# A minibinder against a Leptospiraceae PLU-1-like domain protein

The starting design was a 67-residue minibinder, two helices with a loop at the N-terminus and another between them, lying against a largely helical PLU-1-like domain protein from Leptospiraceae.

Target sequence: MELPELETYFQTLTDLTDAIAVVNSPYESDFDFDIRQLEQYFADITSRPWETSDRDYFNLFSSHFTFHTKIVEEIIHEARRVLMPERRTYVKRLVAYHKHAEEWFAELQKKRRQFSQKDMVTA

Starting binder sequence: LLRILLLFKSRRDRRRMKEKLRREWRESFREKMKELKKFRSPEEAERLRKFLEKENEKKEEEFDSFD

Predicted complex (target, then binder):
């Protein structure tokens, strides 16, 4: 199992962000498809052994995902604040996605901390 | 990304959200470029830098043109 290329990952997040922007209608199959691909990226990364040479990859991967989740949070916050009843289904789906994304990210960050602690002990 | 602004009916809300998105984008871009300077593979770093710079150019044009 190889690490996904960062360009492909960045493009997947860009596509997902664009899908989020269009997802104000019932025709939202692309949103679900991009979520499954992203879930697979996280599964691939967390399931493999990490090497010291991969640290830069994981830092860059995490940094970009932090931006993505931050944007999703802002959208949810603003949508709730201005009360968009015609967008209730959209907001519910976005909240569900954000919960999954936070779970995936928490698992990644846990592994990053464990990897850093091992590195310090062996140094 | 900016099509999300169409969710907001108020011009004030759209402008506020646009400025938040632009600020967050710029911070993210700077952080990624900083991480690339530390990248162990110069060939990979250069490839990624070209990709990210092109992406940033597109995004800044989108921010400039959206009103």

The binder's N-terminal loop rested near target Ala21, Ile75 and Glu78. Its first helix ran past target Glu74, Lys70, Phe67, His64 and Leu60, and its second covered target Leu6, Glu7 and Phe10. All structures and binding outcomes here were computed, and none was measured. Each variant was made from, and compared with, the best binder so far, called the incumbent.

1. S28N outperformed the starting design in silico. In the first helix, Asn28 lay against target Phe67, as serine had. Elsewhere, binder Arg3 reached target Val22, while binder Arg16 lost its salt bridge to target Glu78. These shifts did not clearly explain the gain. The variant became the incumbent.

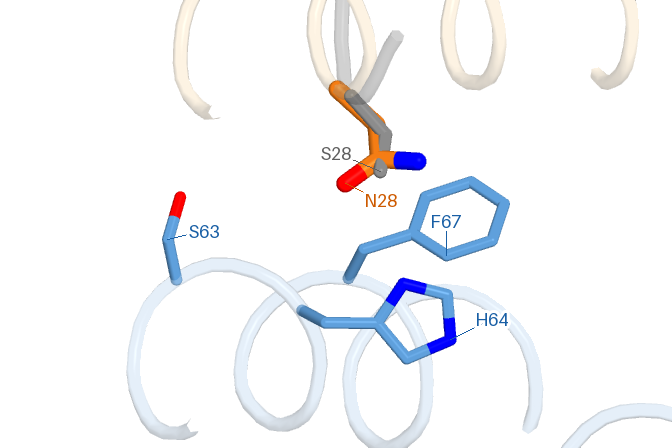
S28N near target Ser63, His64 and Phe67, with the old side chain gray, the new one orange and target residues blue. These views use one predicted model apiece and draw its polar contacts as dashes; some don't hold up in repeat predictions, and the text doesn't count them.

2. M17F left predicted binding about the same. In the first helix, the ring touched target Glu74 and Glu78 just as methionine had, and binder Lys20 lost its salt bridge to Glu74. This acidic surface apparently offered an aromatic group little extra. The incumbent stayed.

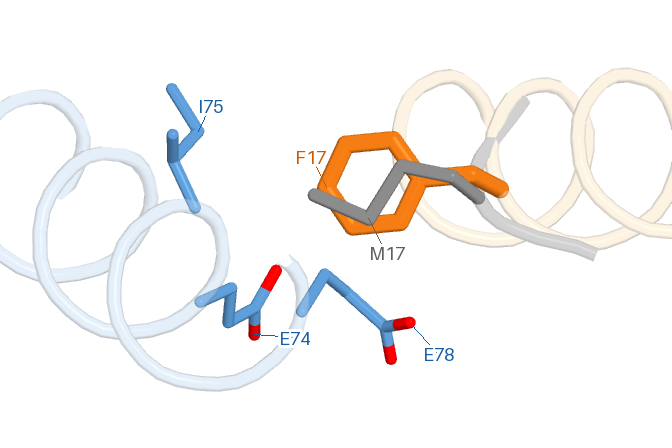
M17F with target Glu74, Ile75 and Glu78.

3. D13P, E24N, K32L and L52P together were computed to be strongly unfavorable, with no reliable pose. Binder Glu24 had paired with target Lys70, and binder Lys32 had hydrogen-bonded to target His64, a bond leucine cannot make. Both prolines fell in helices, one replacing a leucine that touched target Phe10. Helix distortion was a plausible cause, though not an isolated one.

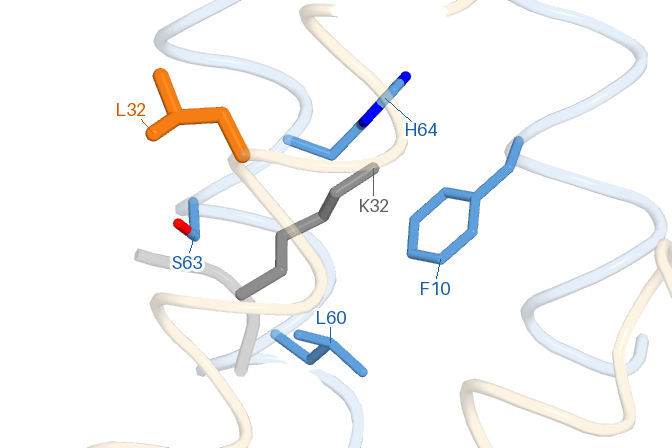
K32L overlaid on the incumbent's pose, with target Phe10, Leu60, Ser63 and His64.

4. With L7E, K20P, E35P and R40M, predicted binding was much weaker, and the binder could not be placed with confidence. Binder Lys20 had formed a salt bridge with target Glu74, and binder Glu35 had rested on target Asn59 and Leu60. Proline lacks the backbone hydrogen that a helix needs, so these substitutions may have disrupted the first helix. The effects of the loop mutations could not be separated.

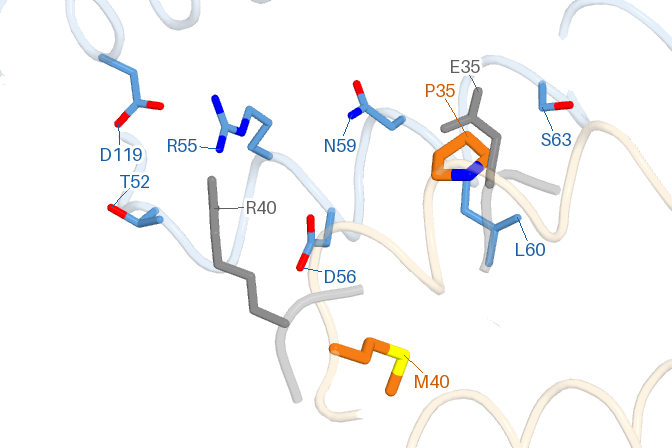
R40M and E35P overlaid on the incumbent's pose, near target Thr52, Arg55, Asp56, Asn59 and Leu60.

5. The variant carrying R16Y, K32R, L36P and F39V badly underperformed in silico and gave no dependable complex. Binder Lys32, Leu36 and Phe39 had all gathered around target Leu60, whereas Arg16 had no lasting contact. A helical proline and a smaller side chain in the connecting loop may have dismantled that cluster.

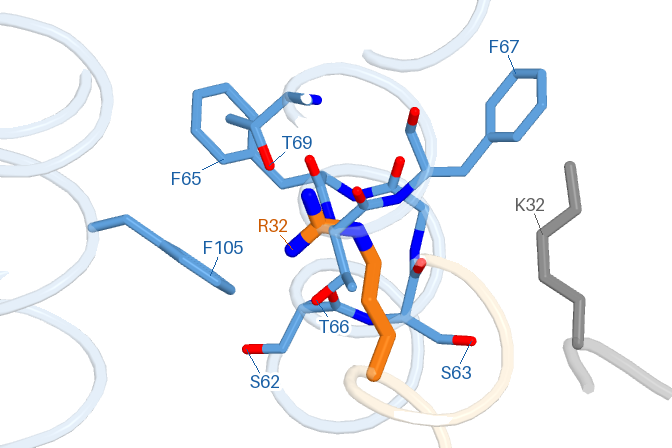
K32R overlaid on the incumbent's pose, near target Ser63, His64 and Phe67.

6. Combining R16D, W25E, L36V and K38N was computed to be highly unfavorable. In the first helix, binder Glu25 still touched target Phe67 and binder Val36 still touched target Leu60, though binder Leu1 left Phe67. The contacts changed too little to explain so large a drop. Glutamate probably covered a phenyl ring less well than tryptophan, and all four mutations made the helix either more negative or less bulky.

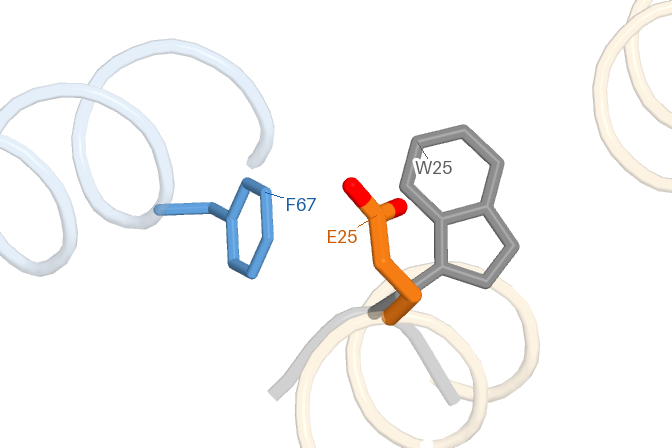
W25E beside target Phe67.

7. E24L, F39Q and F51K made no appreciable difference in silico. Binder Leu24 gave up the salt bridge to target Lys70 but reached target Ile71. Binder Gln39 lost target Leu60, and binder Lys51 traded packing on target Phe10 for a salt bridge to target Glu7. Gains and losses may have cancelled, and the incumbent was retained.

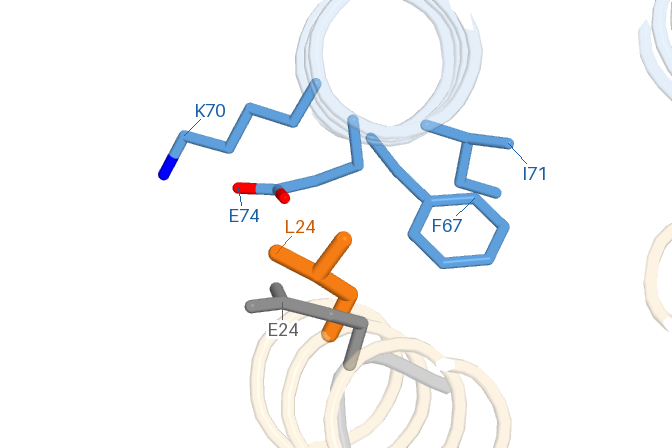
E24L among target Phe67, Lys70, Ile71 and Glu74.

8. Predicted binding became far weaker with L1K, K20E and F51L, and the pose was uncertain. Binder Leu1 had lain on target Phe67 and Ile71, a greasy patch ill suited to a charge. K20E put an acid where lysine had paired with target Glu74, inviting repulsion, and F51L removed the ring beside target Phe10. Any of these could have contributed.

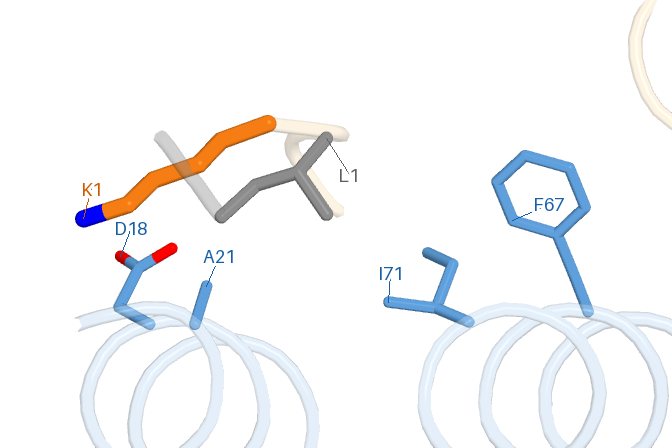
L1K with target Asp18, Ala21, Phe67 and Ile71.

9. E35L, R40P and K59R jointly outperformed the incumbent in silico. Leu35 gave target Leu60 a nonpolar partner in place of an acid. Pro40, in the connecting loop, removed a positive charge near target Arg55, though the backbone hydrogen bond to target Asp56 was lost. In the second helix, Arg59 formed a salt bridge with target Asp18 that lysine had not held. Binder Asn28 also gained hydrogen bonds to target Ser63. No mutation could be credited alone, and all were carried forward.

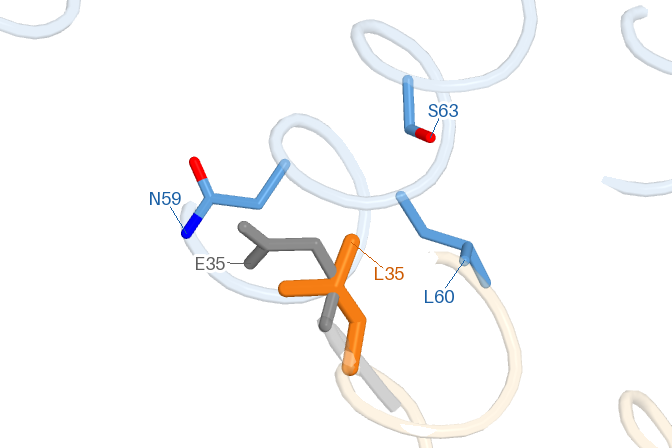
E35L with target Asn59, Leu60 and Ser63.

10. L5F was computed to be unfavorable. Neither leucine nor phenylalanine at this N-terminal loop position kept a stable contact with the target. Binder Glu24 lost its salt bridge to target Lys70, while binder Lys58 gained one to target Asp18. The contacts gave no clear reason for the decline, and the mutation was set aside.

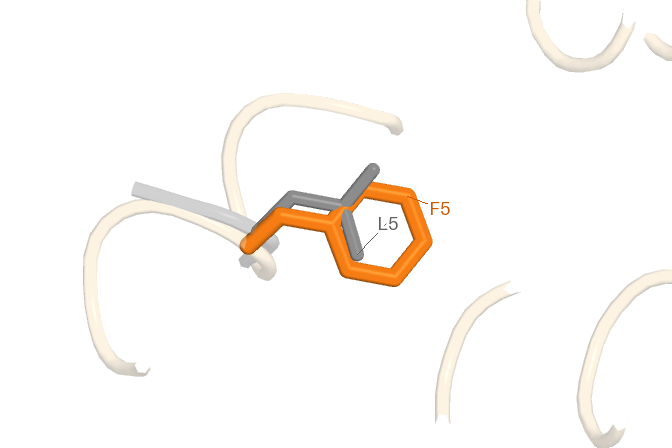
L5F, with no target residue close enough to be drawn.

11. L6T, F8E, L35Y and F51Y underperformed as a set in silico. Binder Tyr51 added hydrogen bonds to target Gln11, and binder Tyr35 spread onto target Ser63. In the N-terminal loop, however, residue 8 shifted from target Glu78 to Val82, bringing an acid against a nonpolar side chain. Binder Glu24 also parted from target Lys70. The new hydrogen bonds apparently did not offset the other changes.

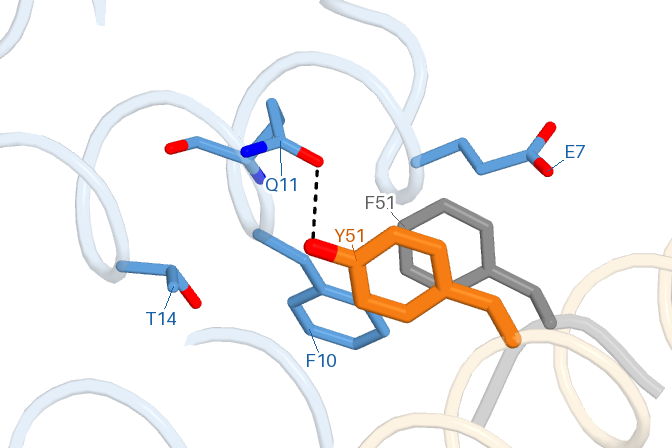
F51Y with target Glu7, Phe10, Gln11 and Thr14.

12. With R3Y, L5F, F8G and W25Y, predicted binding was stronger. Binder Tyr3 lay on target Val22 and Val23, and binder Phe5 now settled against target Glu74, Ile75 and Glu78. Gly8 gave up the old ring's contact with Glu78, while binder Ile4 gained target Ala21, Glu78 and Ala79. In the first helix, Tyr25 kept target Phe67 and added Ile71. Because L5F alone had been unfavorable, its new fit probably depended on the accompanying mutations, perhaps on room and flexibility from Gly8. This variant became the incumbent.

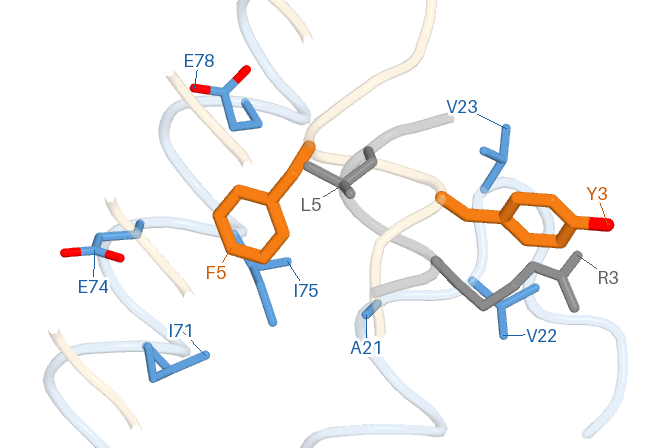
R3Y and L5F with target Ala21, Val22, Val23, Glu74, Ile75 and Glu78.

13. E55M was computed to be roughly neutral. In the second helix, methionine lost glutamate's hydrogen bond to target Thr14 but still touched that residue and also reached target Phe10. Nonpolar packing may have compensated for the polar bond. The incumbent kept Glu55.

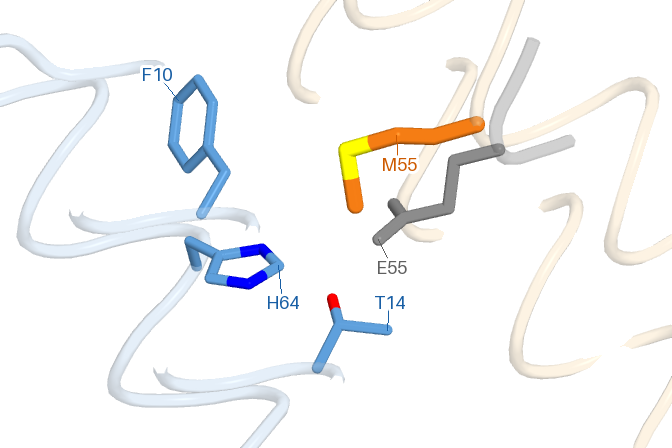
E55M near target Phe10, Thr14 and His64.

14. F5L, E31D, L35K and R59K greatly weakened predicted binding, leaving no trustworthy pose. The binder lost its ring on target Ile75 and the arginine that had paired with target Asp18. The side chain at residue 31, which had hydrogen-bonded to target Ser63, was shortened, and Lys35 put a charge where leucine had covered target Leu60. Several anchors were probably disturbed at once.

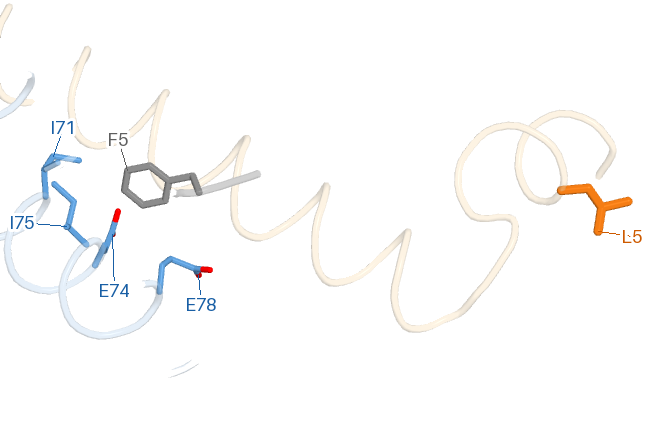
F5L overlaid on the incumbent's pose, with target Ile71, Glu74, Ile75 and Glu78.

15. L1Q, L35V and E55Y underperformed by a wide margin in silico. Binder residue 1 only grazed the target before and after. Val35 kept target Asn59 and Leu60, though valine is less comfortable in a helix than leucine, and Tyr55 lost the hydrogen bond to target Thr14. Since E55M had shed that bond without clear cost, its loss alone seemed insufficient. Binder Ile4 and Leu7 lost backbone hydrogen bonds to target Arg81, suggesting a loosened loop.

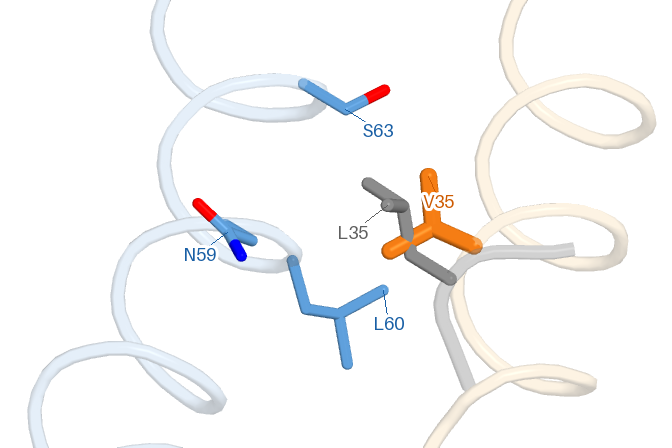
L35V with target Asn59, Leu60 and Ser63.

16. The combination of K32R, E44K, E55I and R59Y was computed to be very unfavorable. Binder Arg32 preserved the hydrogen bond to target His64, and binder Lys44 reached target Leu3. But binder Ile55 only brushed target Thr14, and binder Tyr59 could not replace the salt bridge to target Asp18. Binder Ile4 also withdrew from target Glu78 and Ala79. A weaker hold by the second helix may have contributed.

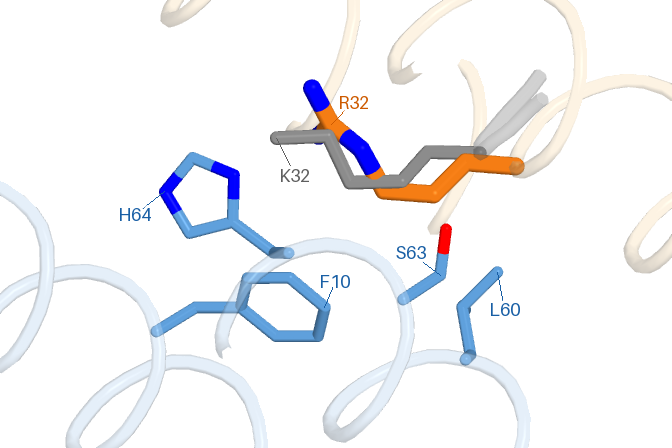
K32R with target Phe10, Leu60, Ser63 and His64.

17. Predicted binding was far weaker for I4D, F39H, E44Y and L48N, with no well-defined complex. Binder Ile4 had nestled among target Ala21, Ile75 and Ala79, where aspartate would bury a charge close to target Glu78. Binder Phe39 and Leu48 had shared target Leu6, while Glu44 had hardly touched it. More polar side chains likely undermined both ends of the interface.

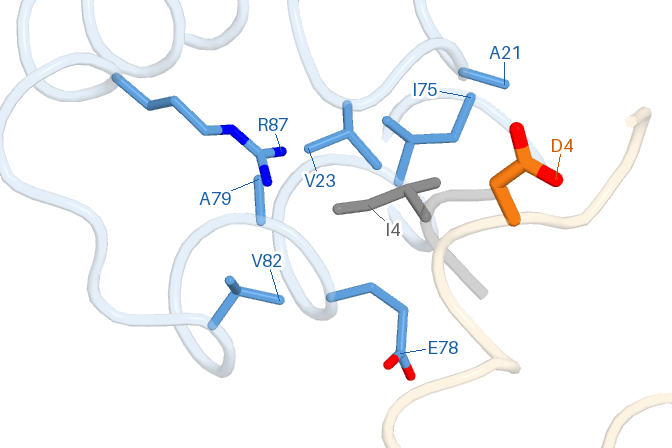
I4D overlaid on the incumbent's pose, near target Ala21, Ile75, Glu78 and Ala79.

The best design was variant 12, carrying R3Y, L5F, F8G, W25Y, S28N, E35L, R40P and K59R. It far outperformed the starting design in silico, and its interface was predicted with confidence.

Final binder sequence: LLYIFLLGKSRRDRRRMKEKLRREYRENFREKMKLLKKFPSPEEAERLRKFLEKENEKREEEFDSFD

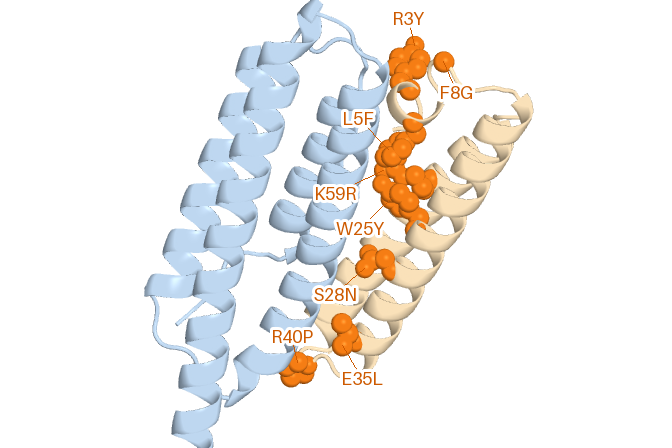
The whole final complex, with the target pale blue, the binder pale orange and side chains that differ from the start as orange spheres.

The predictions favored nonpolar cover along the length of this target, although most positions were changed only in groups. In the binder's N-terminal loop, that meant Tyr3 on target Val22 and Val23, with Ile4 and Phe5 around target Ile75 and glycine at position 8. Further along, it meant an aromatic residue at binder position 25 on target Phe67, Leu35 and Phe39 on target Leu60, and Leu48, Phe51 and Leu52 on target Phe10.

Around those patches, the favored design matched polar partners. Binder Lys9, Lys20, Arg47 and Arg59 met target Glu78, Glu74, Glu7 and Asp18, respectively. Binder Asn28 and Glu31 hydrogen-bonded to target Ser63, and binder Lys32 to target His64. Binder positions 17, 24 and 55 tolerated some nonpolar replacements.

The predictions disfavored variants with prolines inside helices, an acid facing target Glu74, or charges at binder positions 4, 25 and 35. Proline was accommodated in the connecting loop, and a bulky residue in the N-terminal loop was favored only in a setting where it reached the target.